Target, a bacterial DUF4157 domain-containing protein: MIIVLHALLKNTKISAITLFPLIILRTRALRSDSELITHEKIHLRQQLELLIVFFYIWYVVEYYYHFFRLKNPYKAYKAISFEREAYAMEHDPNYLATRKLWSFWNYMG

Starting design, a 77-residue minibinder: NPYEDPNAKPLSPPEMLGVEFVATLLLVTALALLKKKGKDSEESIKKTIKKILRFVSRIAAKMTGDKDVNPEVEIEN

Structure prediction before any mutation:
């Protein structure tokens, strides 16, 4: 389910987030951004296969590992395996039809 | 998260992740309780989602100093 909720995201530069089982968009215009929506759908799969709680635990562990190494919040965010998978595959609308379990593992490092 | 601007500073990535985690737990828990009690009609689900999203939006607004603590929530496909 895709929901437009400007109030949640208006004080951020974040265009969309995943709140399992929902995708939240900052504006209605973003409903036509297929790469953005695919990006968040990949996060739904990652959360599902990791039972949500383990997704957040691993995300935090990876974030701080990269933050201490890179000393930059944005670079740390971009280095997280979950985000690297999502950015790498968001251009492919058919990726989710053939995505294998735990594909984020290929983006570790 | 895909378009976060490094020059934007209202919420850090860990703060936003914390909001996402709490909101997701609330959503999953509330929807599971509706199903367990047999109150999982489409109307009840939408009402519960709006309530939780309004609550989470108020928390995010307070974390950024926004004075609008009663935001509208719209659910559309």
């Amino acid at each position: 389910m895709i929901i437009v909720l400007h109030a949640l995201l208006k004080n951020t530069k974040i265009s969309a987030i995943t709140l399992f089982p929902l995708i939240i968009l900052r504006t209605r215009a973003l409903r036509s951004d297929s790469e953005l929506i695919t990006h968040e759908k990949i996060h739904l799969r990652q959360q599902l296969e990791l039972l949500i709680v383990f997704f957040y635990i691993w995300y935090v562990v990876e974030y701080y590992y990269h933050f201490f190494r890179l000393k930059n919040p944005y670079k740390a965010y971009k280095a997280i395996s979950f985000e690297r998978e999502a950015y790498a595959m968001e251009h492919d609308p058919n990726y989710l039809a053939t995505r294998k379990l735990w594909s984020f593992w290929n983006y570790m490092g | 998260n895909p378009y976060e601007d490094p020059n934007a500073k209202p919420l850090s990535p860990p703060e936003m992740l914390g909001v996402e985690f709490v909101a997701t737990l609330l959503l999953v828990t509330a929807l599971a309780l509706l199903k367990k009690k047999g109150k999982d009609s489409e109307e009840s689900i939408k009402k519960t989602i709006k309530k939780i999203l309004r609550f989470v939006s108020r928390i995010a607004a307070k974390m950024t100093g926004d004075k609008d603590v009663n935001p509208e929530v719209e659910i559309e496909n």

The site is largely hydrophobic. The binder's first helix lies against target I17, L19, Y56 and Y63, its second helix and terminal strand cover target M1 and I3, and its acidic residues pair with target K10, K13 and R28. All structures and outcomes here are computed predictions, untested by experiment. Each design makes swaps in the reference, the best binder so far, which is initially the starting design.

## Design 1

Problem: Strand residue E74 forms a salt bridge with target R28. What does E74R do?

Solution: The swap is predicted to be neutral. R74 loses the bridge and only grazes target I3 and V4, suggesting that this pairing contributes little.

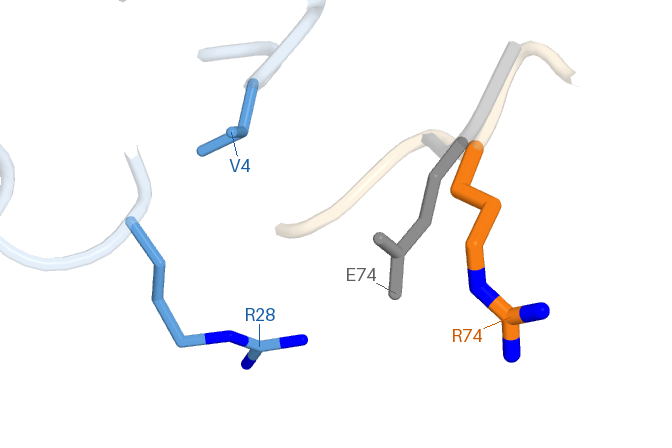
E74R beside target V4 and R28, with the old side chain gray, the new one orange and target residues blue. The close-ups each come from a single predicted structure, whose polar contacts are dashed; only those that persist from model to model count as bonds in the text.

## Design 2

Problem: Loop residue N1 has no lasting target contact. How does N1D fare?

Solution: Predicted affinity is about the same. The backbone of D1 hydrogen-bonds to target E40, perhaps offset by repulsion from target E83.

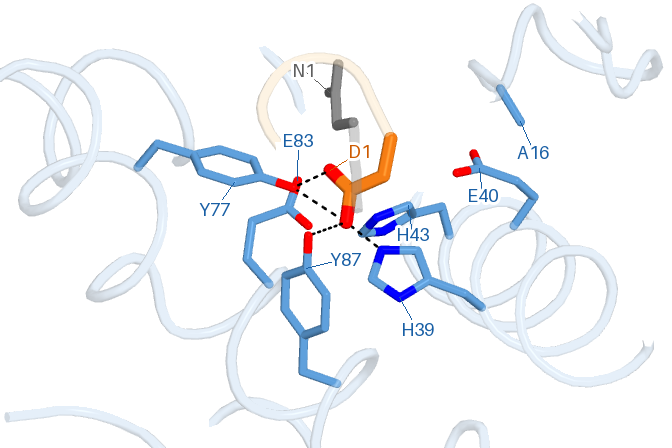
N1D among target residues including E40 and E83.

## Design 3

Problem: Neither terminal residue holds the target steadily. What follows from N1D with N77D?

Solution: The pair comes out level in the prediction. D1 stays free and D77 brushes target M1, I2 and R31, so neither seems to anchor anything.

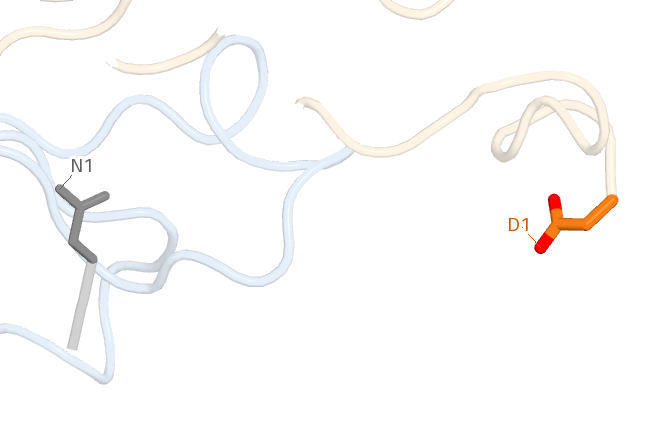
N1D, with the old binder overlaid on the new pose and no target residue close by.

## Design 4

Problem: Loop residue P2 is unengaged, E4 grazes target Y74, and helical E20 rests on target I17, L19 and Y56. What do P2D, E4D and E20Q do together?

Solution: Predicted binding hardly changes. D2 and D4 pair with the target backbone, D4 bridges to target R26, and Q20 hydrogen-bonds to the backbone of target T18. The cost of ordering a flexible tail may cancel these gains.

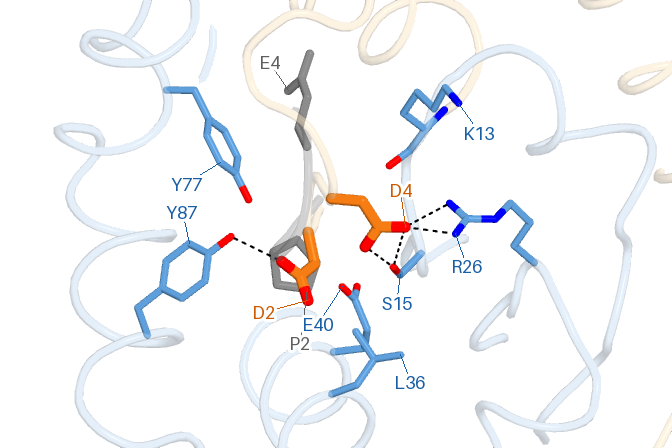
P2D and E4D near target K13, S15, R26 and Y87.

## Design 5

Problem: Loop residue P6 lacks a steady partner. What is the effect of P6R?

Solution: It is predicted to be neutral. R6 finds no partner either, and a lost salt bridge between binder D68 and target K10 appears affordable.

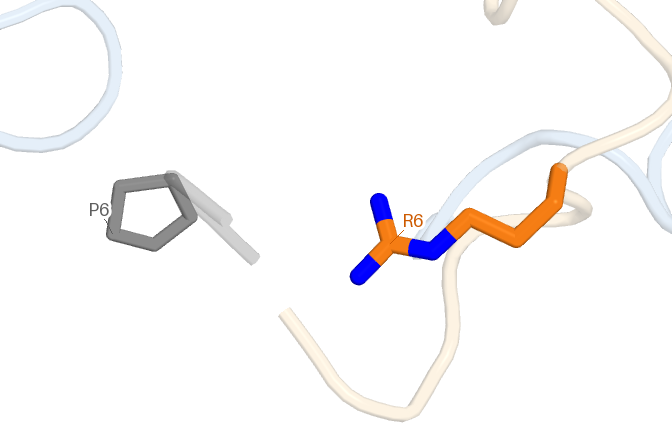
P6R, with the old binder overlaid on the new pose and no target residue in range.

## Design 6

Problem: In the first helix, V19 lightly touches target L8. How does V19E compare?

Solution: It is predicted to bind more weakly. E19 makes no stable contact, and binder L27 loses target L19. A charge beside this hydrophobic patch is probably unfavorable.

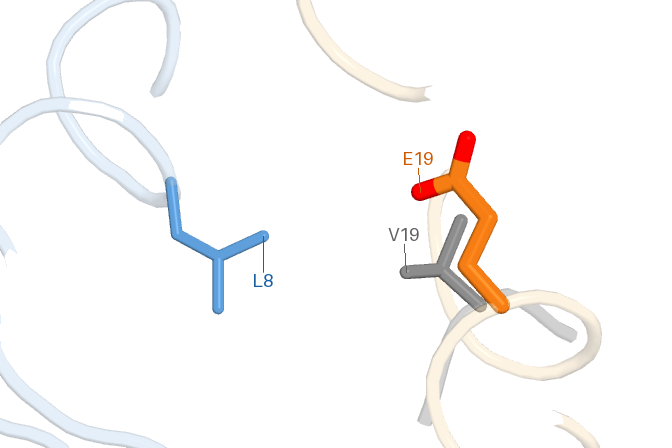
V19E beside target L8.

## Design 7

Problem: Loop residue E4 grazes target Y74, and D5 forms a salt bridge with target K13. What happens with E4G and D5L?

Solution: Predicted affinity holds steady. G4 is unengaged and L5 merely brushes target Y74, so the bridge seems dispensable. The starting design remains the reference.

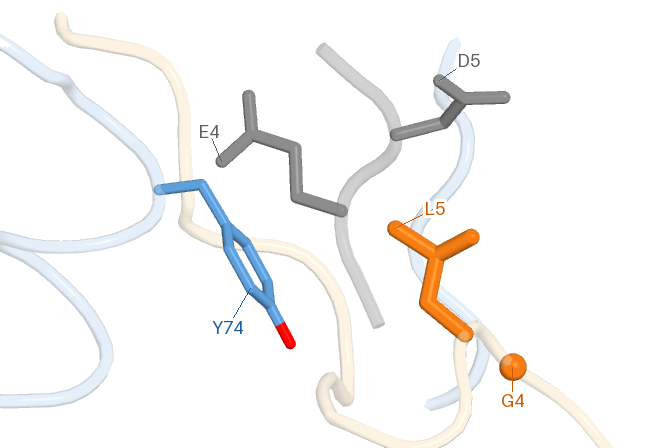
D5L and E4G near target Y74, with the old binder overlaid on the new pose.

## Design 8

Problem: T24, in the first helix, touches target F20 and I52 and hydrogen-bonds to target Y56. What does T24D do?

Solution: Predicted affinity increases, and this becomes the reference. D24 keeps those contacts, adds packing against target L19 and Y56, and hydrogen-bonds to the backbone of target F20. A carboxylate is a good acceptor for a backbone NH, which likely explains the gain.

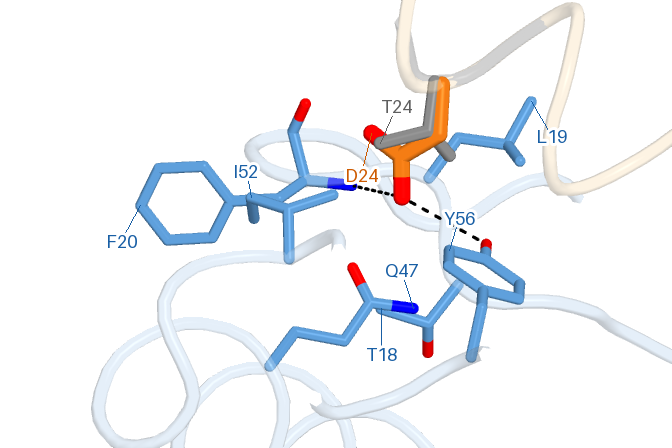
T24D among target L19, F20, I52 and Y56.

## Design 9

Problem: On the same helix, F21 contacts target V53 and Y56, and L27 contacts target L19 and L22. How do F21D and L27F fare?

Solution: The design is a far poorer predicted binder, with no reliable placement on the target. Lost aromatic packing at 21 or crowding at 27 could be responsible.

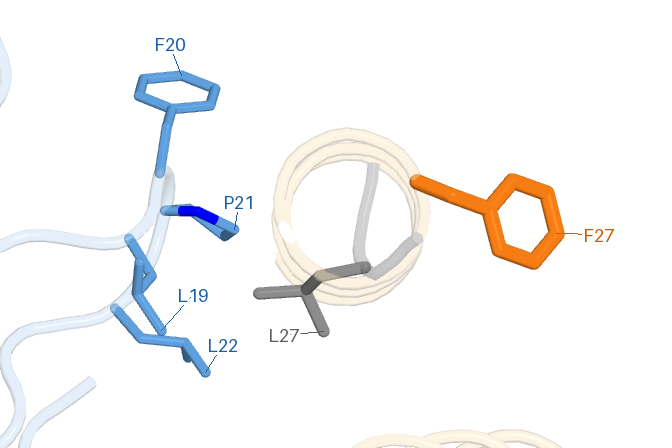
L27F, overlaid on the earlier design's pose, near target L19, F20, P21 and L22.

## Design 10

Problem: Binder L27 sits against target L19 and L22. What about L27I?

Solution: This swap is predicted to be neutral. I27 touches the same two leucines, probably because size and hydrophobicity are conserved.

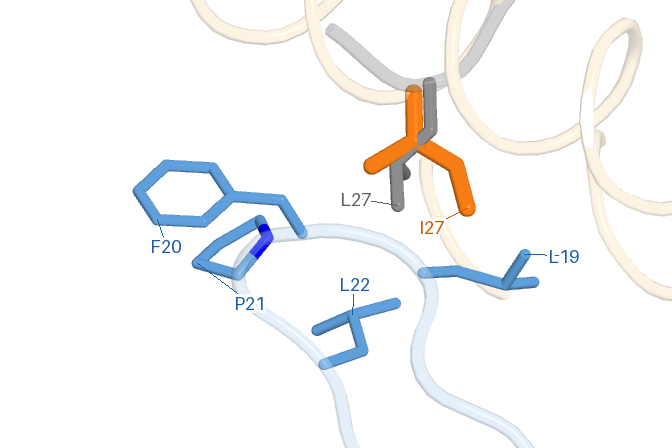
L27I beside target L19 and L22.

## Design 11

Problem: Loop residue P10 skims target N11, T12 and K13. Second-helix L53 contacts target I3, L5 and I24, and strand residue I75 contacts target M1 and I3. What follows from P10L, L53K and I75L?

Solution: Predicted affinity decreases sharply, and the bound arrangement becomes uncertain. Lysine in a hydrophobic cluster is a plausible cause, though no swap is tested alone.

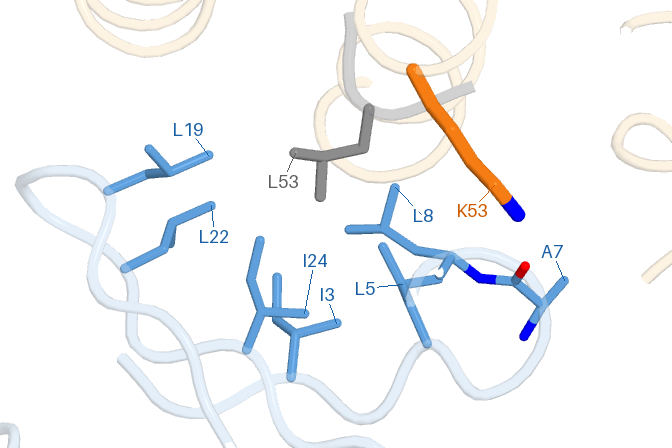
L53K among target residues including I3, L5 and I24.

## Design 12

Problem: Binder P10 skims the target loop around T12, while helical A23 meets target L19. What do P10I and A23L do?

Solution: The pair comes out far behind in the prediction. I10 holds no contact, L23 only grazes target L19, and binder D24 and L53 lose some packing. Leucine may wedge the helix away, or the loop may need proline's rigidity.

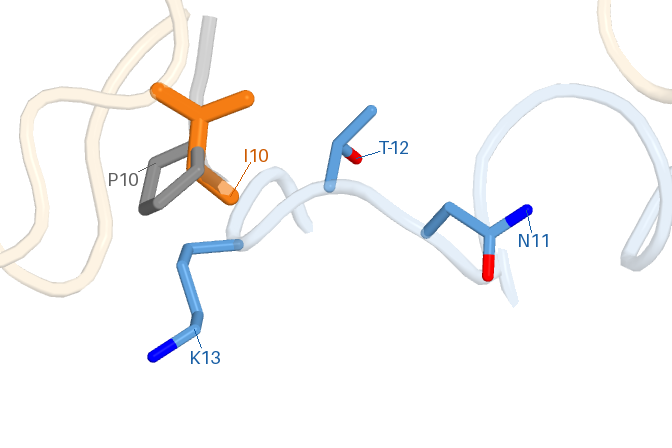
P10I near target N11, T12 and K13.

## Design 13

Problem: Loop residue L11 pairs backbones with target N11, F21 contacts target V53 and Y56, and D24 hydrogen-bonds to target F20 and Y56. How do L11M, F21W and D24G compare?

Solution: The design is predicted to bind much more weakly, and no trustworthy pose emerges. Glycine removes the carboxylate and may loosen the helix, but the other swaps could share the blame.

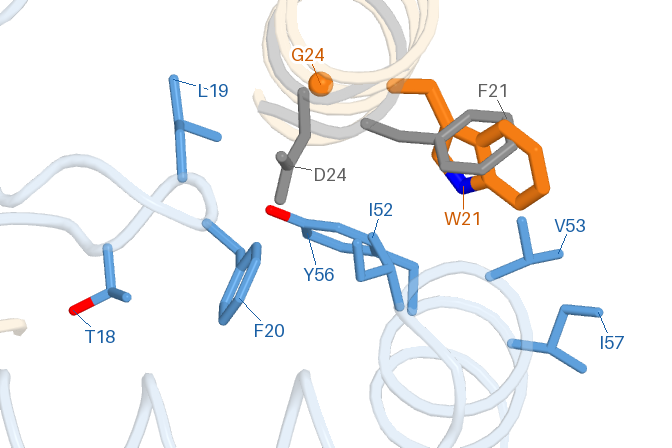
D24G and F21W near target F20, I52, V53 and Y56.

## Design 14

Problem: First-helix P13 touches target Y63, and strand residue E76 forms a salt bridge with target R31. What happens with P13F and E76I?

Solution: The design is predicted to bind far more tightly and becomes the reference. F13 reaches target Y59 as well as Y63. I76 lies against target I2, V4 and R31 and pairs backbones with that I2. Aromatic packing and isoleucine's preference for strands may both help, in unknown shares.

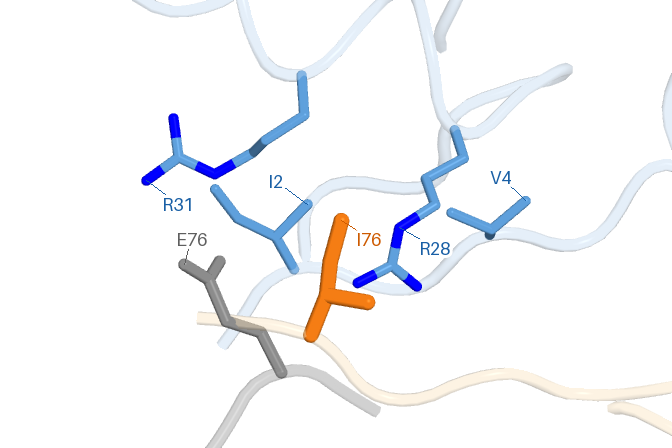
E76I beside target I2, V4, R28 and R31.

## Design 15

Problem: Binder E20 rests on target I17, L19 and Y56, with its backbone hydrogen-bonded to that tyrosine. What does E20Q do alone?

Solution: Predicted affinity is essentially unchanged, so the reference keeps E20. Q20 retains the packing and hydrogen-bonds to target Y56 and the T18 backbone, apparently for little net gain.

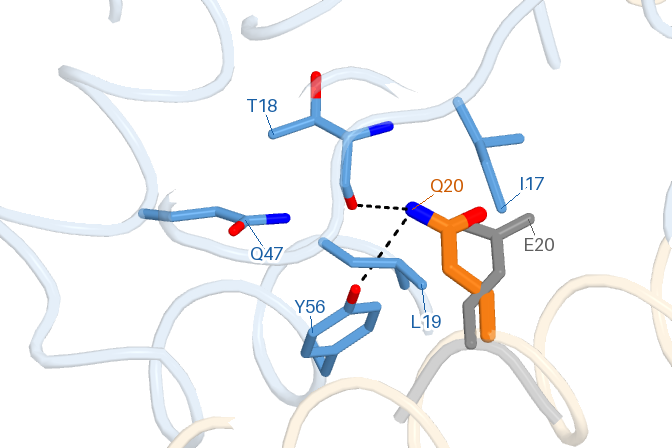
E20Q among target I17, T18, L19 and Y56.

## Design 16

Problem: First-helix L17 contacts target Y56, Y59 and V60. How does L17M fare?

Solution: It finishes level in the prediction and is not kept. M17 holds target Y59 and V60 but loses Y56, while binder F13 gains target Y64, possibly compensating.

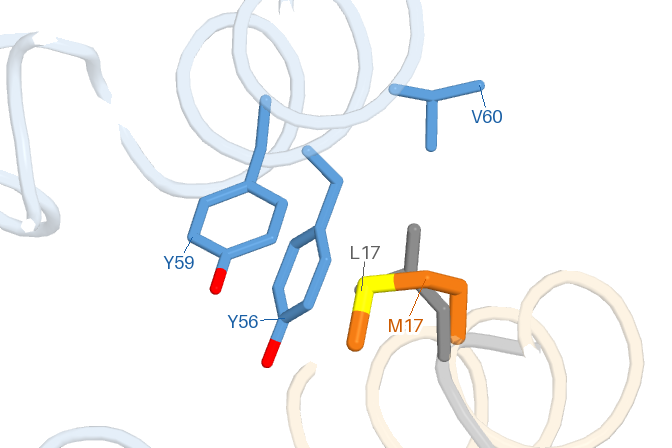
L17M beside target Y56, Y59 and V60.

## Design 17

Problem: Binder E20 touches target I17, L19 and Y56, L27 touches target L19 and L22, and second-helix T64 hydrogen-bonds to target N11. What do E20Q, L27I and T64A do together?

Solution: The combination is predicted to be beneficial and is carried forward. Q20 again bonds to target T18 and Y56, I27 keeps its partners, and A64 touches target N11 without the hydrogen bond. Binder D68 regains its bridge to target K10. E20Q and L27I are each neutral alone, so T64A or a joint effect may be responsible; the contacts do not settle which.

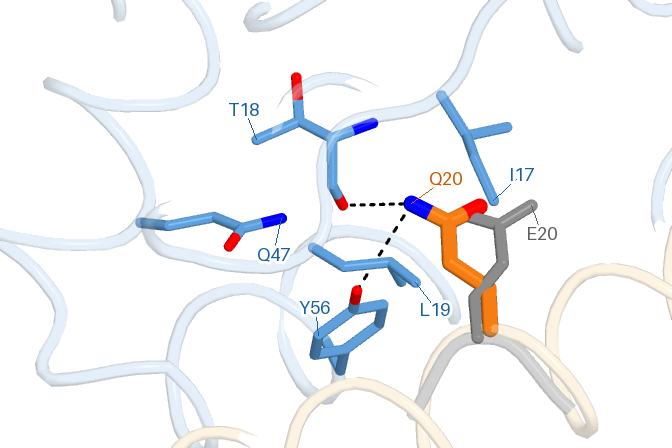
E20Q near target I17, T18, L19, Q47 and Y56.

## What the target wants

Design 17 is the best overall and a far better predicted binder than the start. It carries P13F, E20Q, T24D, L27I, T64A and E76I: NPYEDPNAKPLSFPEMLGVQFVADLLIVTALALLKKKGKDSEESIKKTIKKILRFVSRIAAKMAGDKDVNPEVEIIN

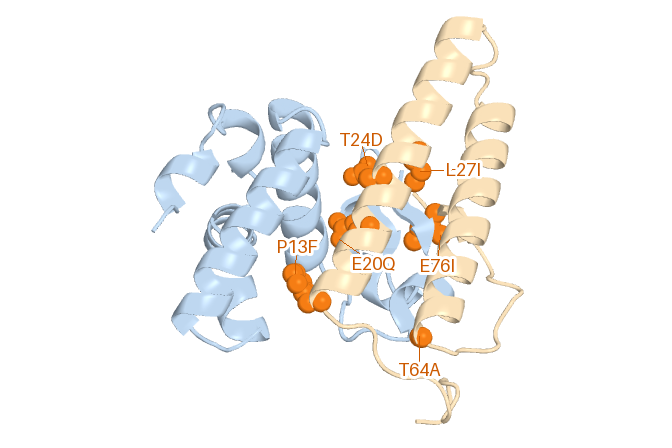
The final complex, with the target pale blue, the binder pale orange and side chains that differ from the start as orange spheres.

The predictions favor a mostly hydrophobic first helix with well-placed polar groups. Binder F13, L17 and F21 cover the target's tyrosines, with methionine tolerated at 17, and leucine or isoleucine at 27 suits target L19 and L22. Aspartate at 24, bonded to target Y56 and the F20 backbone, is the one gain traced to a single swap. Position 20 accepts glutamate or glutamine.

Along the target's first strand, the predictions favor hydrophobic binder residues at 53, 75 and 76, though this evidence comes from combined swaps. Changes to the N-terminal tail and the salt bridge at 74 matter little.

The predictions disfavor glutamate at 19. Less certainly, they warn against charge at 21 or 53, extra bulk at 21, 23 or 27, glycine at 24, and replacing the binder's P10.